The target was an amidohydrolase from Alphaproteobacteria.

Target sequence: MKLNIALIQTTTGRRPESNMKNISKMIGDAAKNGANFAFLPETCNFMEPDRKCQFRLATYEESDESLKILRKLALKYQIWLLVGSLVIQANKKFLANRSFIINNEGGIVARYDKIHLFDANLGGSHLYRESDIYRPGNQLVIAETPWGKIGLTICYDLRFPQLYQSLANAGANVLTVPSAFTVPTGIAHWDVLLRARSIETGCFVIAPAQTGTHEGGRQTYGHSLAVNPLGQVIADGGTKTGITIASINPCLTNTVL

Starting nanobody (VHH), numbered sequentially along the chain: QVQLVESGGGLVQAGGSLRLSCAASGFEFILPYMGWYRQAPGKQRELVAAIITSGKTNYADFVEGRFTISRGNAKNTVYLQMNSLSVEDTAVYYCATVEWLGGDPLYYYWGQGTQVTVSS

Here is the predicted structure of the unmutated complex.
Amino acid sequence: MKLNIALIQTTTGRRPESNMKNISKMIGDAAKNGANFAFLPETCNFMEPDRKCQFRLATYEESDESLKILRKLALKYQIWLLVGSLVIQANKKFLANRSFIINNEGGIVARYDKIHLFDANLGGSHLYRESDIYRPGNQLVIAETPWGKIGLTICYDLRFPQLYQSLANAGANVLTVPSAFTVPTGIAHWDVLLRARSIETGCFVIAPAQTGTHEGGRQTYGHSLAVNPLGQVIADGGTKTGITIASINPCLTNTVL
Amino acid sequence: QVQLVESGGGLVQAGGSLRLSCAASGFEFILPYMGWYRQAPGKQRELVAAIITSGKTNYADFVEGRFTISRGNAKNTVYLQMNSLSVEDTAVYYCATVEWLGGDPLYYYWGQGTQVTVSS
């Protein structure tokens, strides 16, 4: 069964309303171009460098306006969505980096909280710790779809190949890697790791990405990718915001390997 | 002592060229990543171009083929050849590298910057 995907590449800003307005236009354009499934990057509701501002912006899933908008868009355009992730309030102390799959009726089919948070001890006065304000997930998640089983991962998870192998062993034929990779890691590792994961698992890998210079100065690599089970890059979003369309047939992966 | 020292900035007329240089010292190894960034008045610092030891490069969209990044691995030097300059290129240009930890670039080192001013 053929799957027409749209990789939606964004430069997510600080304000969820503005981000959702831009995403709404791109989802509509994806549907007009024949996409059955649109793939949004990590933290597509907002990217805010200030910790206190992140907590003021985030809401619980049950009342999150960005999620409500995305569910309505999925129904309106009759399109499946990977919400690469939203920043969601998990409890009073912690946020979650949560991925969703939304079906074309606006139903949430799967939720995945990022397991491997980016914590770094850089020496000197520079510490970067996602785990200071985000709660890690603790479960593997596979979504059932008409095109097969989709294993969910997020960004830094990509450095942990055992996660991908476990998802493949559980029957996934597509793996998702929505991300906001830095430029240095992007140049050095992005395509290499994605291609390795596709080859090792025999899965398609679909990796929607943040790109450009974000409000607050953070810079991301872009290059949203779709990779087939042979490790061939079949779509690359480059460095600009926009939509990249590709056709895949995940149901045939079992016969190629 | 880790240091990054930029040079080659200055005043140039629109359509002109400049070559920026950066020398990194205080490292005992070849730096995996070196990049050029810029910051114009009232704007955020943004990537211009980056290069890794293999010679693989990344350019910001606004470069549009006008700039070329290159490096000397043995000396940890990086260069930016800037052609067809316009007034929008006026900024302080910074050399940068990162410290790698387990394959992750976790700490940026910055130079003090060199001013590039493009007059019409």
């Amino acid at each position: 069964m053929k799957l027409n995907i749209a990789l939606i590449q964004t430069t997510t800003g600080r304000r969820p309303e503005s981000n959702m307005k831009n995403i709404s236009k791109m989802i509509g354009d994806a549907a007009k171009n024949g996409a059955n499934f649109a793939f949004l990057p990590e933290t597509c509701n907002f990217m805010e460098p200030d910790r206190k501002c992140q907590f003021r912006l985030a809401t619980y899933e049950e009342s999150d306006e960005s999620l409500k908008i995305l569910r309505k868009l999925a129904l309106k355009y009759q399109i499946w969505l990977l919400v690469g992730s939203l920043v969601i309030q998990a409890n009073k102390k912690f946020l979650a980096n949560r991925s969703f799959i939304i079906n074309n009726e606006g139903g949430i089919v799967a939720r995945y909280d990022k397991i491997h948070l980016f914590d770094a001890n850089l020496g000197g006065s520079h510490l970067y710790r996602e785990s200071d304000i985000y709660r890690p997930g603790n479960q593997l998640v596979i979504a059932e779809t008409p095109w097969g089983k989709i294993g969910l991962t997020i960004c830094y998870d990509l450095r942990f190949p055992q996660l991908y192998q476990s998802l493949a062993n559980a029957g996934a034929n597509v793996l998702t890697v929505p991300s906001a990779f830095t430029v240095p890691t992007g140049i050095a590792h992005w395509d290499v790791l994605l291609r390795a994961r596709s080859i090792e698992t025999g899965c398609f890998v679909i990796a929607p990405a943040q790109t450009g210079t974000h409000e607050g100065g953070r810079q991301t690599y872009g290059h949203s990718l779709a990779v087939n089970p042979l490790g061939q890059v079949i779509a690359d979003g480059g460095t600009k915001t926009g939509i990249t369309i590709a056709s895949i047939n995940p149901c045939l992966t079992n016969t190629v390997l | 002592q880790v240091q990054l020292v930029e040079s080659g900035g200055g005043l140039v007329q629109a359509g002109g060229s400049l070559r920026l240089s950066c020398a990194a010292s205080g490292f005992e190894f070849i730096l995996p990543y070196m990049g050029w960034y810029r910051q114009a008045p009232g704007k955020q610092r943004e990537l211009v171009a980056a290069i890794i030891t293999s010679g693989k490069t990344n350019y910001a969209d606004f470069v549009e083929g006008r700039f070329t990044i290159s490096r000397g691995n043995a000396k940890n030097t990086v260069y930016l050849q800037m052609n067809s300059l316009s007034v929008e290129d006026t900024a302080v240009y910074y050399c940068a590298t990162v410290e790698w930890l387990g394959g992750d670039p976790l700490y940026y080192y910055w130079g003090q910057g060199t001013q590039v001013t493009v007059s019409s």

All structures and outcomes below were computed; none was measured.

## Mutant 1

With p.Lys56Tyr in CDR2 and p.Leu106Ile in CDR3, the nanobody was predicted to bind far worse. Binder Lys56 had formed a salt bridge with target Asp191, and had both rested against target Ile187 and hydrogen-bonded to its backbone. Binder Leu106 had lain against target Ala120 and Leu122. The mutant could not be placed reliably, so neither substitution could be singled out. The starting design remained the parent sequence.

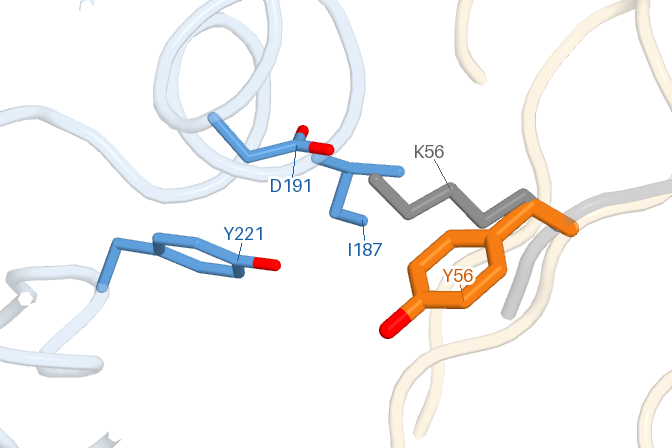
Binder p.Lys56Tyr, overlaid on the parent's pose, with the old side chain gray, the new one orange and target Ile187, Asp191 and Tyr221 blue. Dashes in these pictures mark polar contacts in a single prediction; some don't hold up in repeat predictions, and the text doesn't count them.

## Mutant 2

The CDR3 substitutions p.Trp100Ile and p.Gly103Tyr left predicted affinity about the same. Binder Trp100 had covered target Pro184, Ala188 and His189, a patch the smaller isoleucine only grazed. Binder position 103 exchanged a backbone hydrogen bond to target His189 for packing against Tyr156 and Arg159. A gain at one site may have offset a loss at the other. Neither substitution was kept.

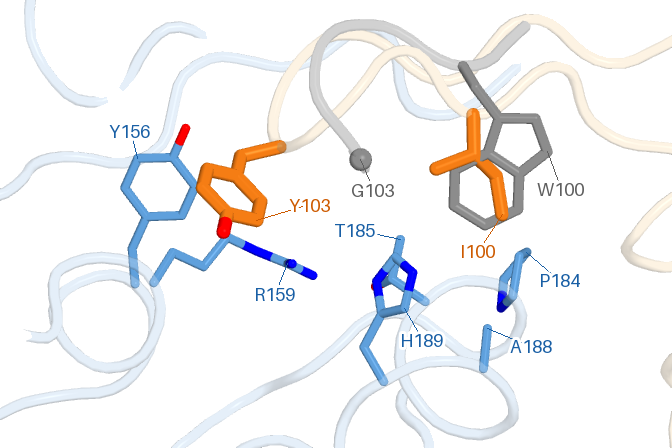
Binder p.Trp100Ile and p.Gly103Tyr with target Tyr156, Arg159, Pro184, Thr185, Ala188 and His189.

## Mutant 3

After p.Asn58Tyr in CDR2, the modelled interface improved. The asparagine had touched target Ile187 and Tyr221; the tyrosine kept Tyr221 and reached Val183 and Thr239 in place of Ile187. Its broad ring probably covered this partly nonpolar surface better than a short amide could. The substitution entered the parent sequence.

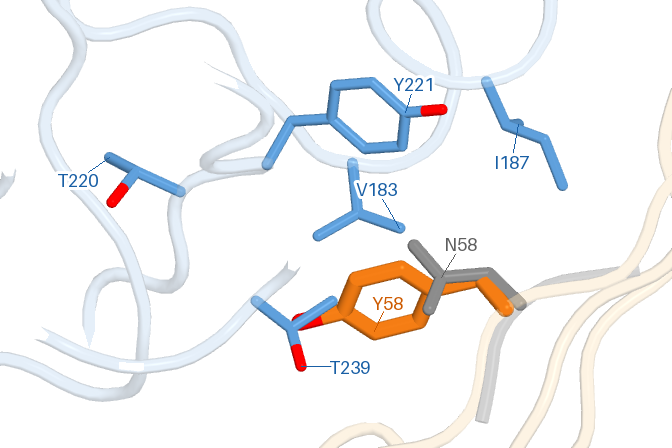
Binder p.Asn58Tyr among target Val183, Ile187, Thr220, Tyr221 and Thr239.

## Mutant 4

Combining p.Tyr33Lys in CDR1 with p.Ile51Thr in CDR2 had a strongly negative predicted effect. Binder Tyr33 had leaned on target Pro184 and Ile187, while binder Ile51 had only brushed the latter. No dependable pose emerged for the mutant. A charge may have been unwelcome on that hydrophobic patch, or threonine may have weakened the nanobody's own packing. Both substitutions were dropped.

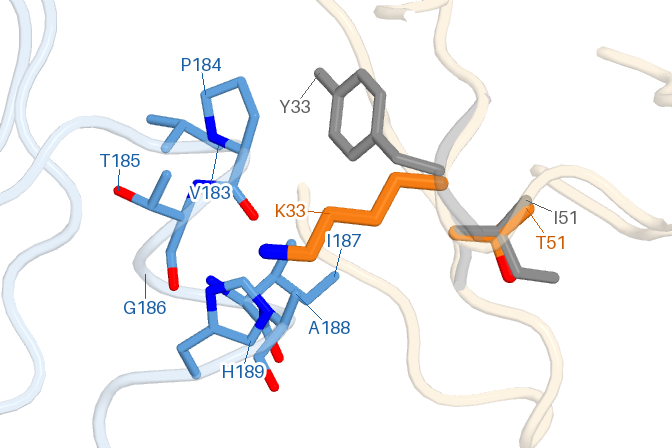
Binder p.Tyr33Lys and p.Ile51Thr, overlaid on the parent's pose, beside target Val183 through His189.

## Mutant 5

The mutant carrying p.Pro105Glu in CDR3 was predicted to bind better. Proline had sat against target Thr185. In a shifted pose, glutamate instead met target Phe118 and Tyr128 and hydrogen-bonded to the tyrosine. Binder Asp104 switched its salt bridge from target Arg159 to Arg218, and binder Leu101 reached target Leu122. Releasing proline's backbone constraint may have mattered as much as adding a polar group. Glu105 was carried forward.

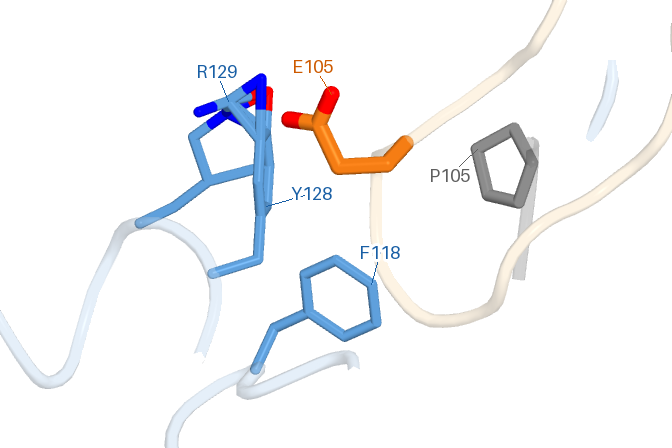
Binder p.Pro105Glu with target Phe118, Tyr128 and Arg129, the previous binder overlaid on the new pose.

## Mutant 6

Predicted affinity was higher with p.Trp100Phe and p.Glu105Ile, both in CDR3. The pose shifted again. Binder Phe100 retained the tryptophan's contacts with target Thr185 and His189, and touched Ala188 instead of Arg159. Binder Ile105 left the glutamate's partners, target Phe118 and Tyr128, for Pro184 and Thr185. Binder Asp104 gave up target Arg218, regained its salt bridge with Arg159 and hydrogen-bonded to Tyr156.

The two hydrophobic side chains plausibly suited this helical face of the target, though their contributions could not be separated. Both joined Tyr58 in the parent sequence.

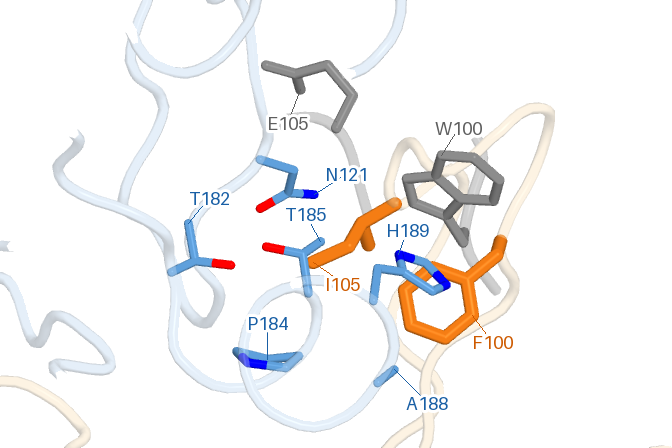
Binder p.Trp100Phe and p.Glu105Ile near target Pro184, Thr185, Ala188 and His189, the previous binder overlaid on the new pose.

## Mutant 7

With p.Phe100Arg in CDR3, the modelled interface deteriorated. The ring had rested on target Thr185, Ala188 and His189, whereas arginine found no lasting partner. The pose moved, and despite new contacts elsewhere, binder Asp104 lost its salt bridge to target Arg159. A flexible cation was probably a poor replacement for a nonpolar group so near that target arginine. Phe100 stayed.

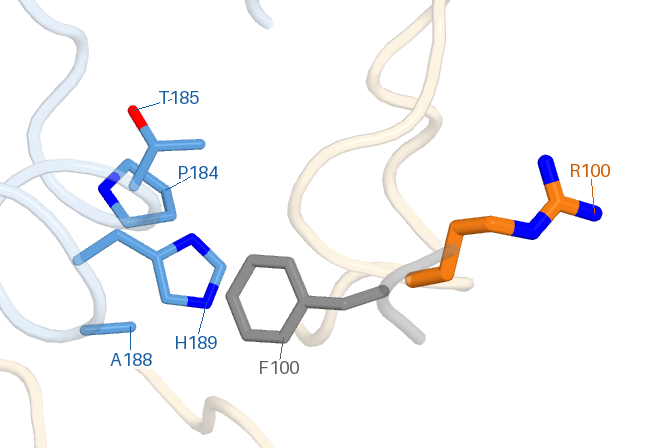
Binder p.Phe100Arg with target Pro184, Thr185, Ala188 and His189.

## Mutant 8

The predicted effect of p.Tyr107Glu in CDR3 was neutral. In the parent sequence the tyrosine had no persistent contact with the target, and glutamate merely skimmed target Asn121. The position appeared peripheral in this pose, and the substitution was not adopted.

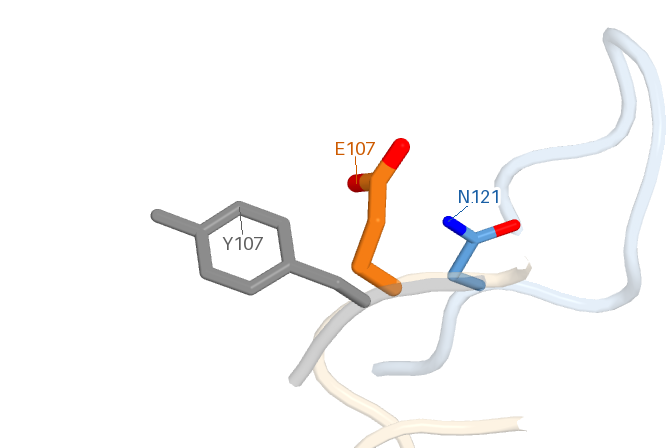
Binder p.Tyr107Glu beside target Asn121.

## Mutant 9

Together, p.Asp104Gln and p.Tyr108Leu in CDR3 gave much lower predicted affinity. Binder Gln104 preserved the aspartate's hydrogen bond to target Tyr156 and added one to the backbone of Asp119, but lacked the charge for a salt bridge with Arg159. Binder Tyr108 had spanned target Asn121, Leu122 and Gly123; leucine reached only Leu122. Binder Ile105 also lost target Pro184. The missing charge, the reduced coverage or both could have been responsible. The parent sequence was retained.

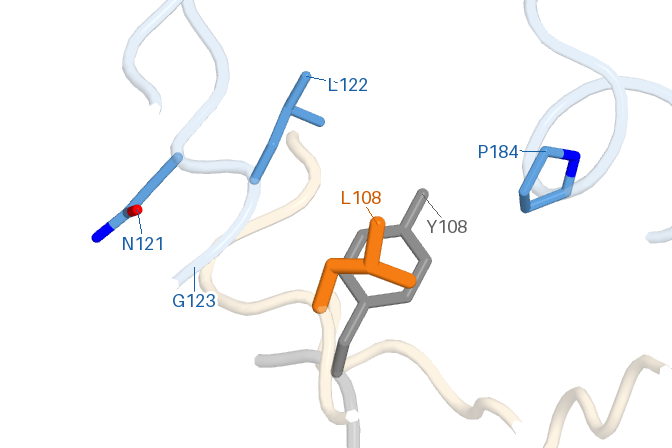
Binder p.Tyr108Leu with target Asn121, Leu122, Gly123 and Pro184.

## Mutant 10

The CDR2 substitution p.Ser54Thr left the modelled interface essentially unchanged. Neither residue engaged the target consistently, so the added methyl group presumably had nothing to act on. Ser54 was kept.

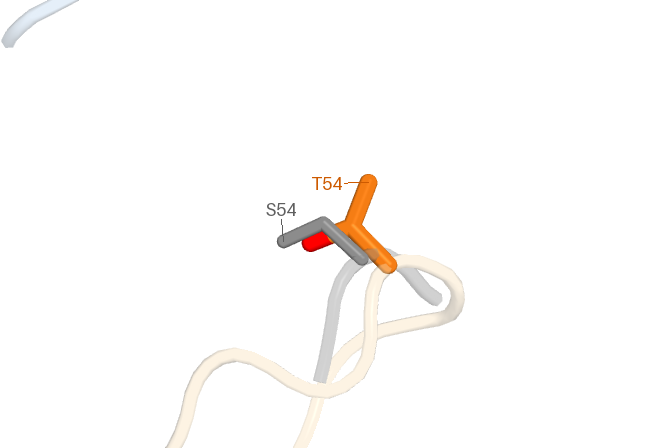
Binder p.Ser54Thr, with no target residue near enough to draw.

## Mutant 11

On introducing p.Val98Phe in CDR3, the modelled interface deteriorated sharply. Valine had made only glancing contact with target Pro184, while phenylalanine pressed against Pro184, Thr185 and His189. Other contacts appeared too, but binder Phe100 lost target Ala188, binder Tyr58 lost target Thr239, and binder Gly103 lost its backbone hydrogen bond to target Arg159. The extra ring may have crowded a patch already occupied by Phe100. It was not carried forward.

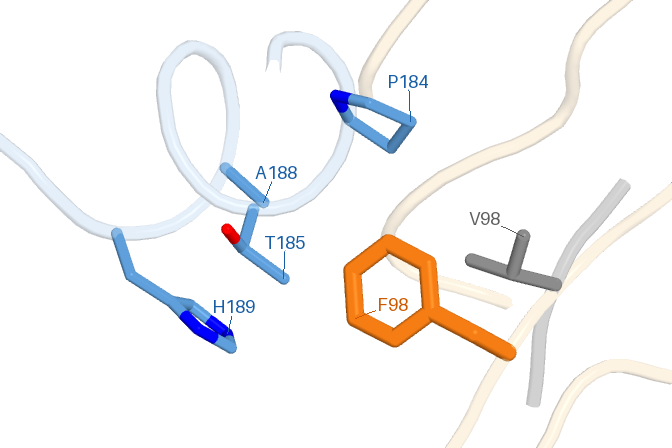
Binder p.Val98Phe with target Pro184, Thr185, Ala188 and His189.

## Mutant 12

A mutant pairing p.Ser54Thr in CDR2 with p.Gly103Pro in CDR3 was predicted to bind worse. Binder position 54 still had no stable partner. Binder Pro103 kept glycine's backbone hydrogen bond to target Arg159 and also lay against that residue. However, binder Ile105 came away from target Pro184 and Thr185, and binder Tyr108 from target Asn121. Since p.Ser54Thr alone had been neutral, proline was the likelier cause, perhaps by restricting the loop's shape. Neither substitution was retained.

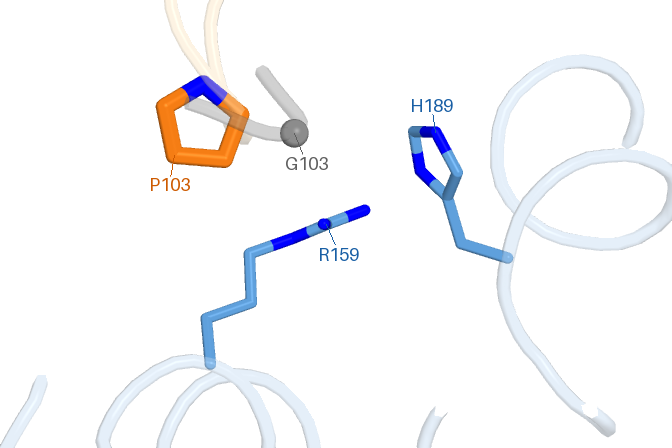
Binder p.Gly103Pro near target Arg159 and His189.

## Mutant 13

For p.Lys56Ile in CDR2, predicted affinity was lower. Isoleucine maintained lysine's packing against target Ile187, but the salt bridge with target Asp191 disappeared. With no other contact changes, this suggested that the charge contributed something hydrophobic contact could not replace. Lys56 remained in the parent sequence.

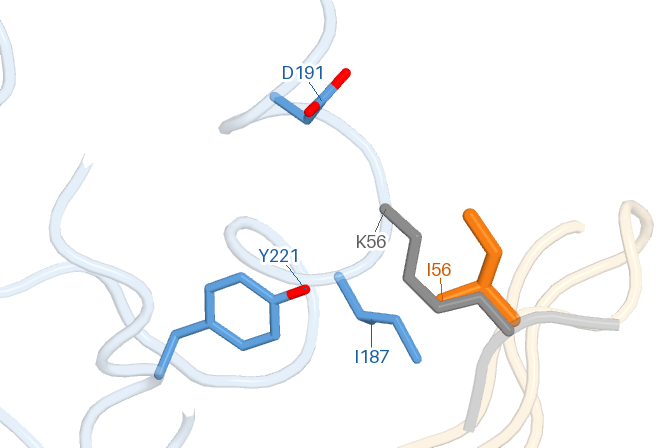
Binder p.Lys56Ile with target Ile187, Asp191 and Tyr221.

## Mutant 14

The substitution p.Gly103Glu in CDR3 had a negative predicted effect. Glutamate kept glycine's backbone hydrogen bond to target Arg159, added one to His189, and nestled against Arg159 and Leu193. Only the contact between binder Tyr108 and target Asn121 was lost, so the contacts did not readily explain the result. Gly103 was kept.

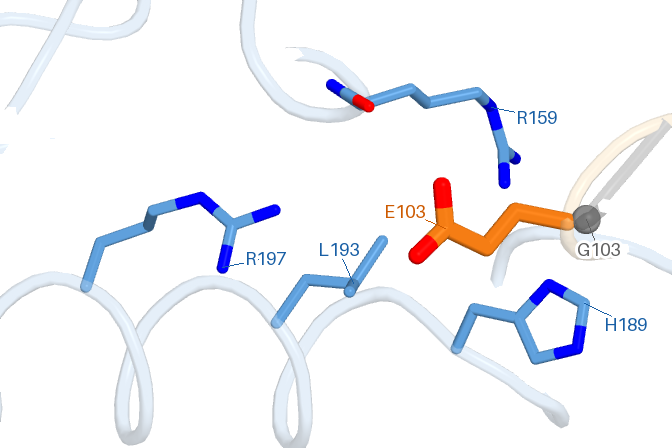
Binder p.Gly103Glu among target Arg159, His189, Leu193 and Arg197.

## Final design and target preferences

Mutant 6 was the best design overall. It differed from the start by p.Asn58Tyr, p.Trp100Phe and p.Pro105Ile and was predicted to bind far better, although confidence in its modelled interface was moderate.

Final sequence: QVQLVESGGGLVQAGGSLRLSCAASGFEFILPYMGWYRQAPGKQRELVAAIITSGKTYYADFVEGRFTISRGNAKNTVYLQMNSLSVEDTAVYYCATVEFLGGDILYYYWGQGTQVTVSS

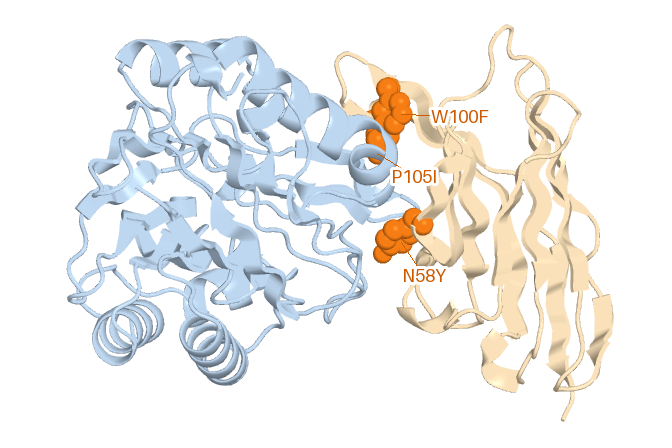
The whole final complex, with the target pale blue, the binder pale orange and side chains that differ from the start as orange spheres.

The predictions favored aromatic and hydrophobic coverage of the target from Val183 to His189. Binder Tyr33, Leu47, Ile52, Phe100 and Ile105 supplied it, with Tyr58 extending to target Tyr221 and Thr239. They also favored complementary charges beside that patch: binder Lys56 for target Asp191, and binder Asp104 for target Arg159, with a hydrogen bond to Tyr156. The ring of binder Tyr108 covered target Asn121 to Gly123, though its value was tested only jointly with that of Asp104.

In the binder, the predictions disfavored arginine at 100, a bulky ring at 98, loss of the charge at 56, and proline or glutamate in place of Gly103. Lysine at 33 combined with threonine at 51 also fared very poorly, while the single substitutions at 54 and 107 made little difference. Added contacts did not by themselves raise predicted affinity, particularly when established ones were displaced.